Mutations in a minibinder designed against a Niabella DUF4367 protein

The target was a DUF4367 domain-containing protein from Niabella.

Target sequence: METGNKQFSIEATIDGKRTQIQVTPAETTDGVTFYKCSVGSGEITQIRNDEGFWKQIWGDLSDEEVKSIGAVIDSYAEKNKITS

Starting binder sequence: SEVYVLRAQFREKAKGKKKKKPPKWKKLQIVIRGNFFVLETNDPEVARVMEKNIKEAKKLSSLKAAEFLKKRLEKYLKDNKKEVRDVWVEKKNQ

Here is the predicted structure of the unmutated complex.
């Protein structure tokens, strides 16, 4: 697996439509992981998982849209975080 | 060379009106690029408060300035009983 490749693509429901979203993991200065989400070249949100709850820290998506993105990120991370 | 970005989203807490539309989320961003601070927000009262804090922050290194401003913003939001999504700092590579 390529180290340093952080960006990945997911599909989630935005504005009632299945939309391809580019996700870039990032980290705060105090070590908290969050995710920058874009459609094309346009960032639509930044979200993080807060002990099982996905919350939007930057952007204007609905709670439902954030949950949709978060659920798919969870599935992606589970498939790619198999030990070590 | 080092750039730090402080960001926050917050809003007024809804009081006593369960069926009213929730207040809109407001944003604040401070970009710290060496000795230069760029504040962007759609909340004029928070702008006034944070402009004063930026003046104090200018005597600190960029990381310490970002941490100082984060703490001052968190305190302001708490003291004024705002609903807060998050307040965070990200280091950007430049």
């Amino acid at each position: 697996m390529e180290t340093g490749n952080k960006q990945f693509s997911i599909e989630a429901t935005i504005d009632g439509k299945r939309t391809q979203i580019q996700v870039t993991p990032a980290e705060t200065t105090d070590g908290v992981t969050f995710y920058k989400c874009s459609v094309g070249s346009g960032e639509i949100t930044q979200i993080r998982n807060d002990e099982g709850f996905w919350k939007q820290i930057w952007g204007d998506l609905s709670d439902e849209e954030v949950k949709s993105i978060g659920a798919v990120i969870d599935s992606y991370a589970e498939k790619n975080k198999i030990t070590s | 060379s080092e750039v730090y970005v402080l960001r926050a989203q917050f809003r007024e807490k809804a009081k006593g009106k369960k069926k009213k539309k929730p207040p809109k989320w407001k944003k604040l961003q401070i970009v710290i690029r060496g000795n230069f601070f760029v504040l962007e927000t759609n909340d004029p009262e928070v702008a006034r408060v944070m402009e004063k804090n930026i003046k104090e922050a200018k005597k600190l290194s960029s990381l310490k300035a970002a941490e100082f401003l984060k703490k001052r913003l968190e305190k302001y939001l708490k003291d004024n009983k705002k609903e807060v999504r998050d307040v965070w700092v990200e280091k950007k590579n430049q």

All structures and outcomes described here were predicted by computer, and none was verified by experiment.

The first variant carried A8L, in strand 1 of the binder, where alanine only grazed target W58. It ranked worse than the starting design. Leucine made no more of that contact, and nearby interactions disappeared, including the hydrogen bond from the backbone of binder R85 to target K55 and the packing of binder D86 against target I57. The extra bulk may have shifted its neighbours.

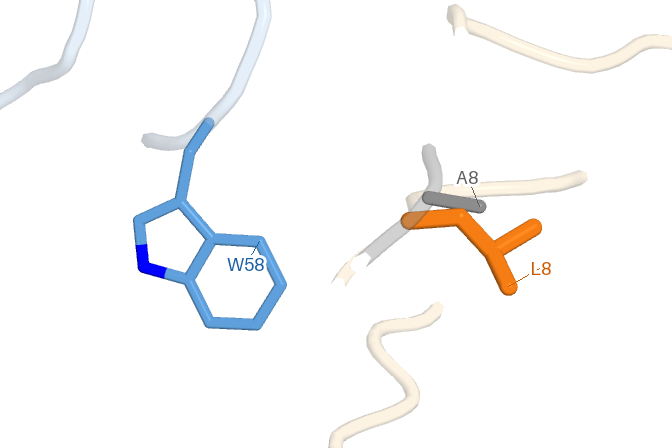
A8L beside target W58, with the old side chain in gray, the new one in orange and the target in blue. The close-ups each come from a single predicted structure, whose polar contacts are dashed; the description keeps to bonds found in a majority of the models.

W88Q replaced a tryptophan in binder strand 4 that lay against target T28, F34, I57 and W58. The result was a poorer predicted binder than the start. Glutamine kept T28 and F34 and formed a hydrogen bond with target Q46, but no longer reached I57 or W58. The polar contact probably could not make up for the lost aromatic surface.

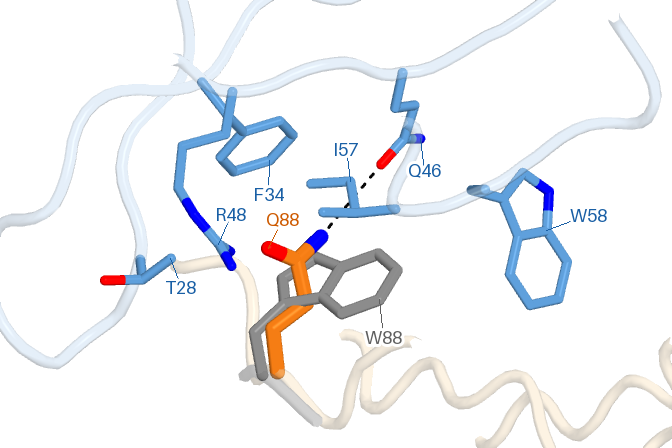
W88Q among target T28, F34, Q46, R48, I57 and W58.

In strand 1, R7Q changed a binder arginine that rested on target W58. This variant was superior by the score and became the current lead. Glutamine stayed on W58 and added a hydrogen bond to target Q46, which its shorter, neutral side chain seemed well placed to reach. Farther away, binder E90 met target A26, and binder K91 made a backbone-to-backbone hydrogen bond with target E27. Binder Q9 lost its bond to the W58 backbone, as in both earlier variants, so that bond appeared dispensable.

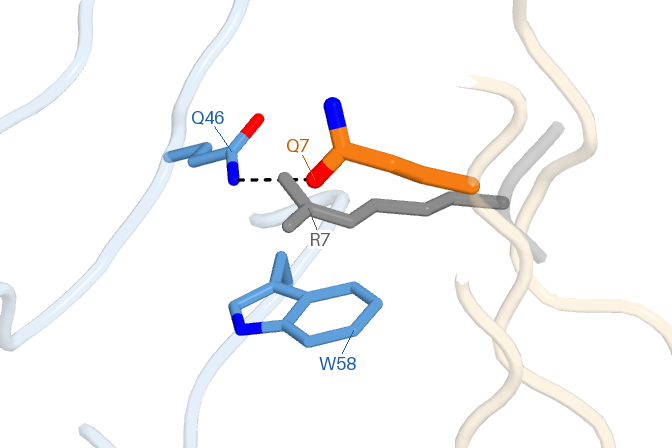
R7Q with target Q46 and W58.

D86E lengthened an acidic side chain in binder strand 4 that formed a salt bridge with target R48 and touched target I57. The ranking was essentially unchanged, and the current lead kept aspartate. Glutamate preserved both contacts and also paired with target K55. Salt bridges compete with water and restrain flexible side chains, which may be why the addition brought no clear benefit.

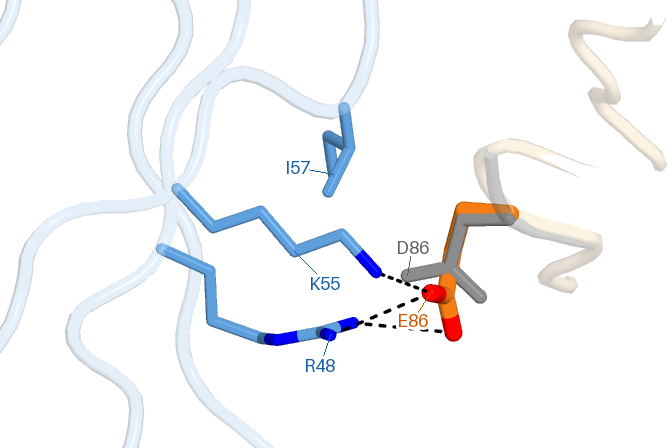
D86E with target R48, K55 and I57.

Q7K put lysine in place of the binder glutamine that bonded to target Q46 and leaned on target W58. It ranked worse than the current lead. Lysine retained only the W58 contact, and the binder also lost its recent gains at target A26 and E27. Since arginine had likewise trailed glutamine, this site seemed to suit a neutral amide better than a long, positive side chain.

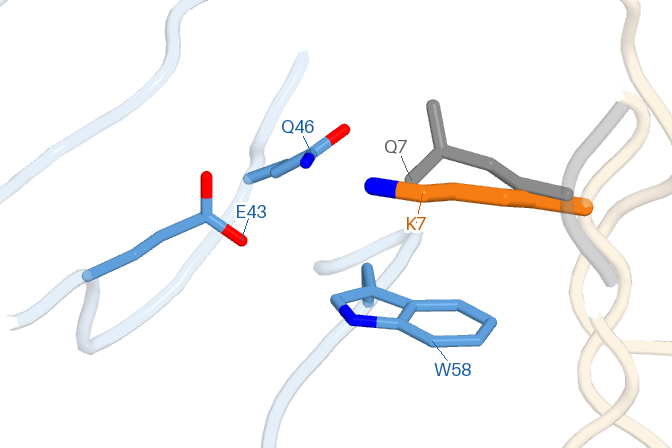
Q7K with target E43, Q46 and W58.

In binder strand 2, K27W exchanged a lysine lying against target W58 for tryptophan. The variant was inferior by the score. Tryptophan touched the same residue, so the contacts offered no clear explanation. One possibility was the loss of positive charge near target D60, with which the lysine had formed a salt bridge in the starting design.

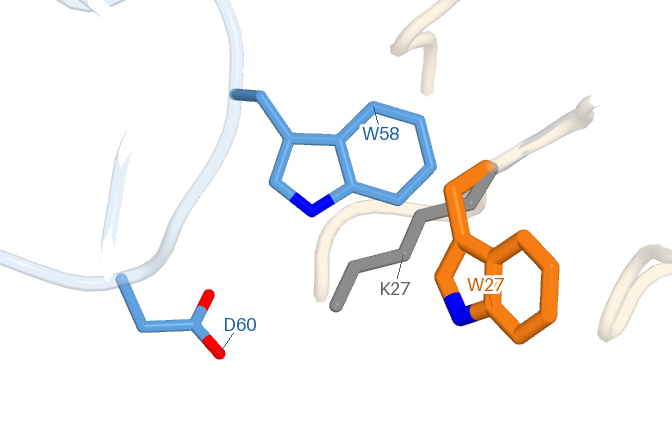
K27W with target W58 and D60.

A8L was then applied to the lead containing Q7, in which the binder's alanine still only brushed target W58. This time it ranked far worse. The binder could not be placed on the target with confidence, leaving no contacts to interpret. Both attempts suggested that position 8 had little room for a larger side chain, perhaps because of the binder's own packing.

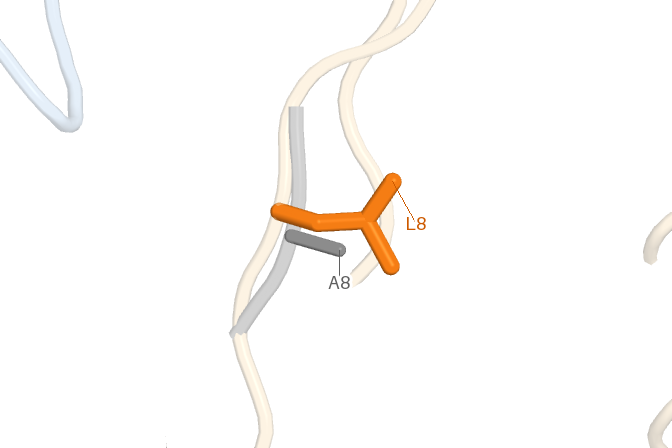
A8L, with no target residue near enough to be shown.

W88Y substituted tyrosine for the binder tryptophan spanning target T28, F34, I57 and W58. It gave a better predicted binder and joined R7Q in the current lead. Tyrosine gave up W58 but held T28, F34 and I57, and it made a hydrogen bond with target Q46. Glutamine had made such a bond and fared poorly, so the likely advantage was a well-fitting aromatic ring combined with a polar tip.

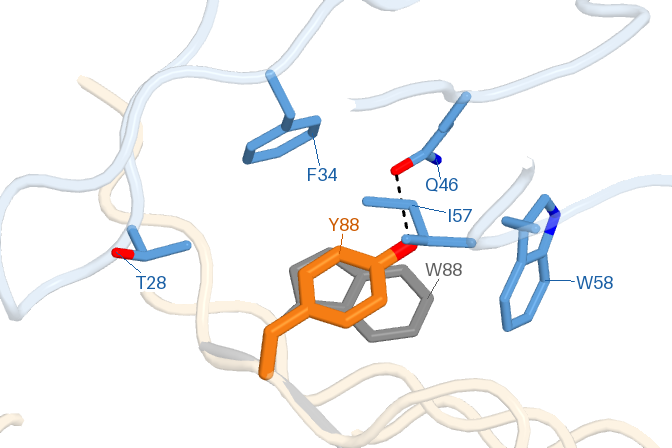
W88Y among target T28, F34, Q46, I57 and W58.

Q29M altered a glutamine in binder strand 2 that was in marginal contact with target W58. The variant ranked about level with the current lead and was not kept. Methionine settled against the tryptophan, as a flexible nonpolar side chain often does, but more packing there apparently added little.

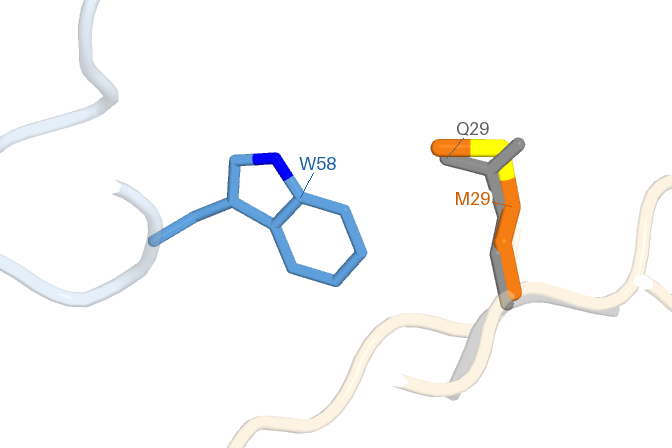
Q29M beside target W58.

The next variant combined Y88W and E90L in strand 4. Binder Y88 had contacted target T28, F34, I57 and Q46, while binder E90 had touched target A26, F34 and K36 and formed a salt bridge with that lysine. The pair was far inferior by the score. W88 sat against target T28, V32 and I57, and L90 against T28 and F34. The salt bridge was gone, neither position 88 nor binder Q7 still bonded to Q46, and binder R85 lost contacts with target Q56 and I57. The strand seemed to have shifted, though the cost could not be assigned to either mutation.

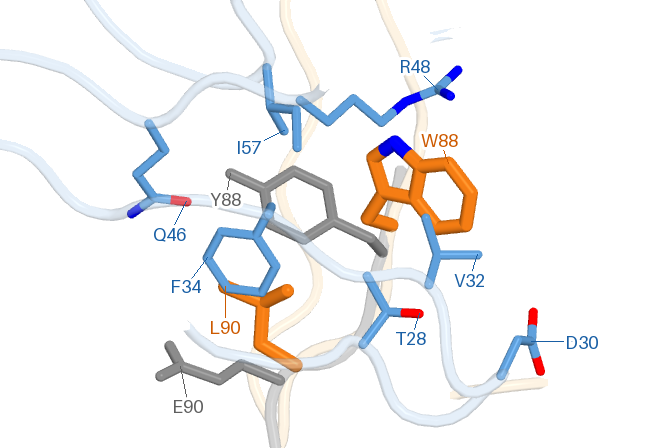
Y88W and E90L with target T28, D30, V32, F34, Q46, R48 and I57.

Y4F removed the hydroxyl from a tyrosine in binder strand 1 that rested against target T29. It made no appreciable difference to the ranking, and tyrosine stayed. Phenylalanine met T29 as well, suggesting that the ring was enough for this contact.

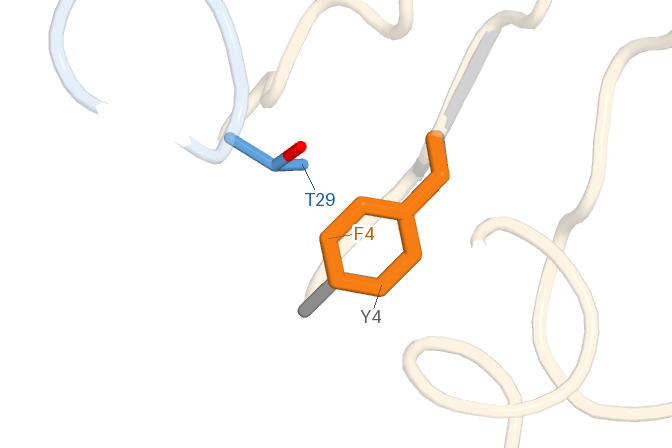
Y4F beside target T29.

Q29I placed a branched hydrophobic residue where the binder's glutamine skimmed target W58. This variant was comparable to the current lead by the score and was set aside. Isoleucine made fuller contact with W58, while binder R85 lost its bond to the backbone of target Q56 and binder E90 its packing against target K36. As with methionine, covering more of W58 seemed to offer no net gain.

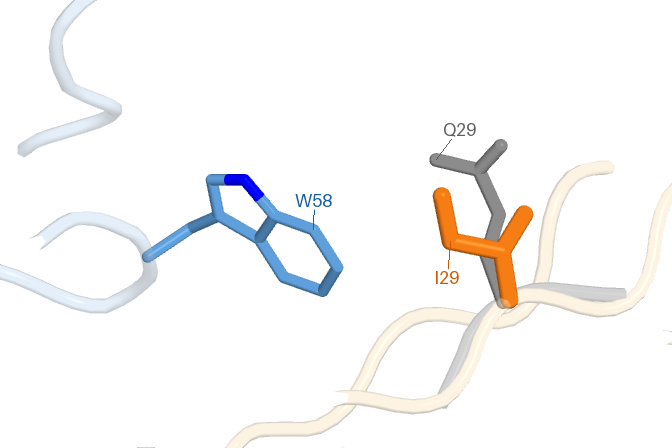
Q29I beside target W58.

D86E and E90W were introduced together in strand 4. Binder D86 had paired with target R48 and touched I57, and binder E90 had lain against target A26, F34 and K36, its salt-bridge partner. The variant ranked better, and both mutations entered the current lead. E86 added a salt bridge to target K55, and W90 lay against F34 and K36. Binder K27 gained contact with target G59, and binder Q29 with target W58. The backbone bond from binder K91 to target E27 was lost, but so was the close approach of like charges between binder K92 and target K36.

A broad indole ring can cover both a phenyl ring and the hydrocarbon stem of a lysine. Because D86E alone had been neutral in an earlier lead, E90W was the likelier source of the gain, but it was never tested separately and the two may have cooperated.

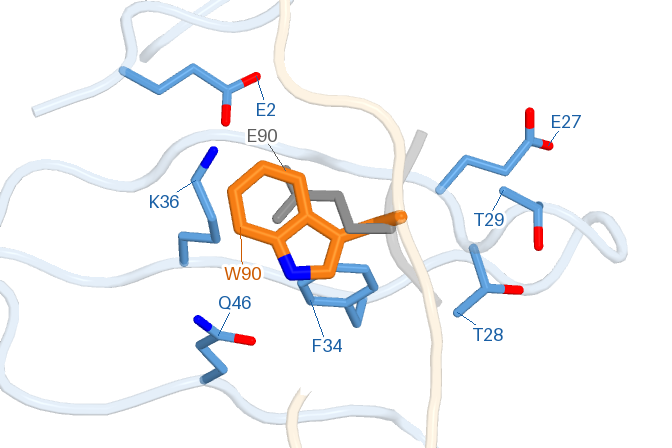
E90W with target E2, E27, T28, T29, F34, K36 and Q46.

Another pair, L63N and W90L, changed a leucine in binder helix 2 that touched target T29 and the tryptophan covering target F34 and K36. It produced a far poorer predicted binder. N63 had no consistent contact with the target, and L90 kept only F34. Binder K27 lost target G59, although binder K70 gained a salt bridge with target D30. Reduced nonpolar contact at either mutated site, or both, could have been responsible.

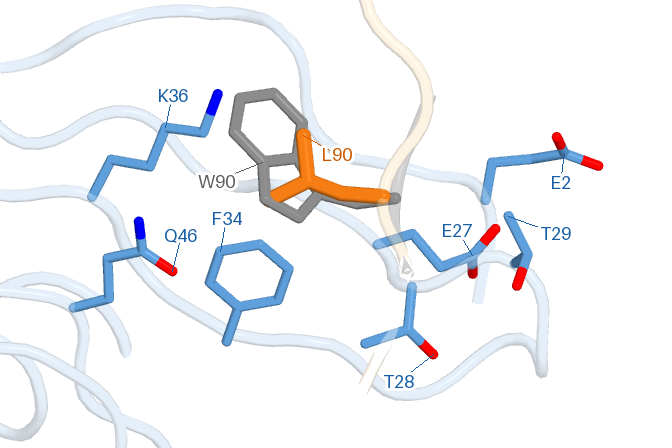
W90L with target E2, E27, T28, T29, F34, K36 and Q46.

Q9D replaced a glutamine in binder strand 1 that lay on target W58 and hydrogen-bonded to the backbone of target G59. Against the current lead, it ranked worse. Aspartate kept the packing but lost the bond, plausibly because it is shorter and has no side-chain donor. Its negative charge may also have been unwelcome near target D60.

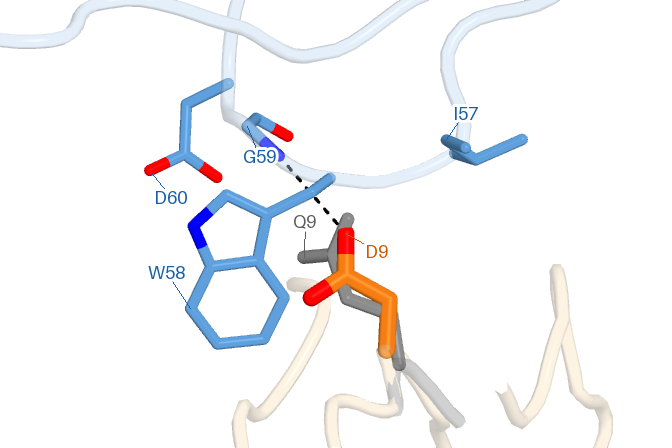
Q9D with target I57, W58, G59 and D60.

Y88W was next made on its own, replacing the binder tyrosine that sat against target T28, F34 and I57 and bonded to Q46. The variant was far inferior by the score. Tryptophan nevertheless retained all those contacts, including the hydrogen bond, and added target W58, while binder Q29 lost its contact with W58. These changes did not account for so large a drop. The bigger ring may simply have fitted less well, particularly with W90 nearby on the same strand.

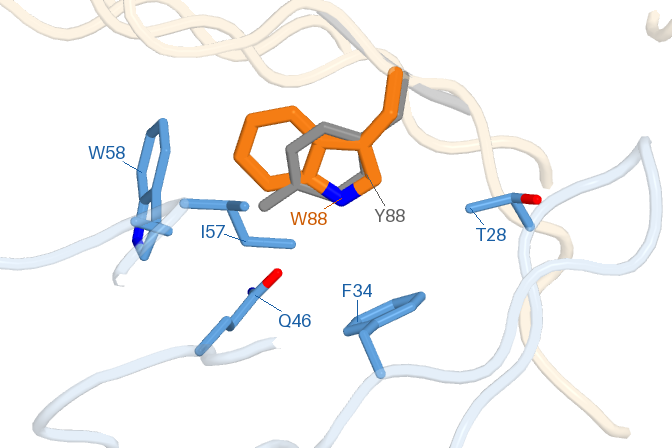
Y88W among target T28, F34, Q46, I57 and W58.

K92R changed a lysine in a binder loop that had no persistent target contact in the current lead. The ranking hardly moved, and lysine was retained. Arginine found no stable partner either, so the shape of the positive side chain seemed unimportant.

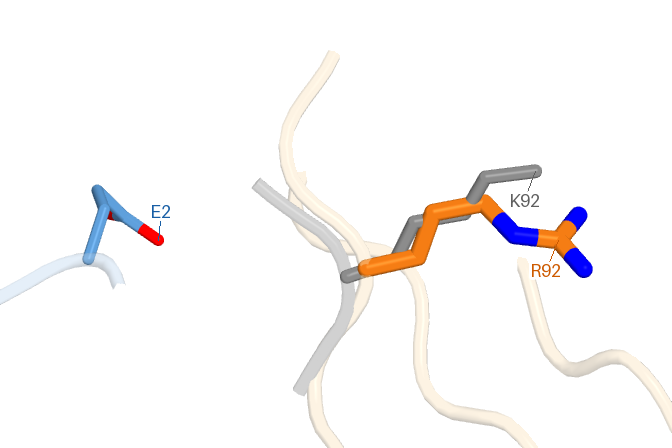
K92R with target E2.

K92N replaced the same unengaged binder lysine with a short, neutral residue. It too ranked about the same and was not adopted. Asparagine formed no lasting contact, suggesting that charge mattered little here once the position was clear of target K36.

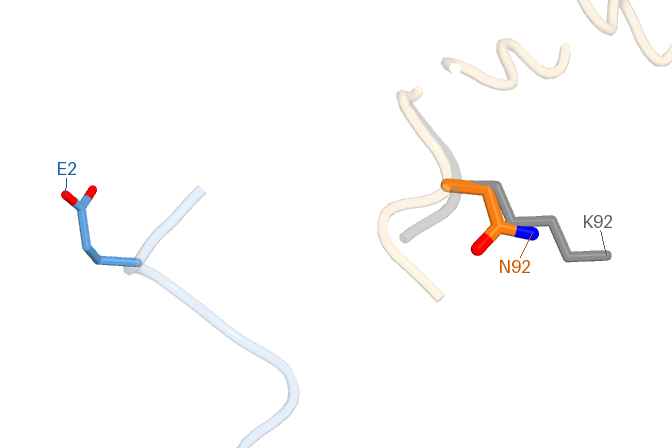
K92N with target E2.

The best design overall carried R7Q, D86E, W88Y and E90W. It ranked far better than the starting design, and its interface was predicted with confidence.

Final binder sequence: SEVYVLQAQFREKAKGKKKKKPPKWKKLQIVIRGNFFVLETNDPEVARVMEKNIKEAKKLSSLKAAEFLKKRLEKYLKDNKKEVREVYVWKKNQ

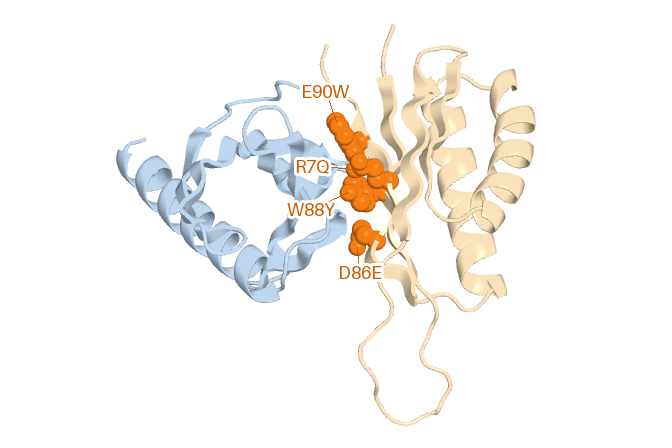
The final complex, with the target in pale blue, the binder in pale orange and the side chains that differ from the start as orange spheres.

The predictions favored an interface built around binder strand 4. Position 88 did best with tyrosine, its ring against target T28, F34 and I57 and its hydroxyl available to Q46. Tryptophan at position 90 covered target F34 and K36, and was favored in combination with glutamate at 86, which paired with target R48 and K55. Binder R85 and V89 secured the strand through hydrogen bonds to the target backbone, although neither was varied.

On strands 1 and 2, the predictions favored polar side chains that could lie against target W58 while reaching a second partner: glutamine at 7 for target Q46, glutamine at 9 for the backbone of target G59, and lysine at 27 for target D60. An aromatic ring at binder position 4 and leucine at 63 met target T29. Positions 4, 29 and 92 tolerated the substitutions tried without benefiting from them.

The modelled results argued against leucine at binder position 8, a positive charge at 7, aspartate at 9, tryptophan at 27, and either glutamine or tryptophan at 88. Leucine at 90 and asparagine at 63 were also suspect, though they appeared only in double mutants. Added bulk around target W58 never improved predicted binding, whereas side chains that combined a suitable size with a well-placed polar group were repeatedly preferred.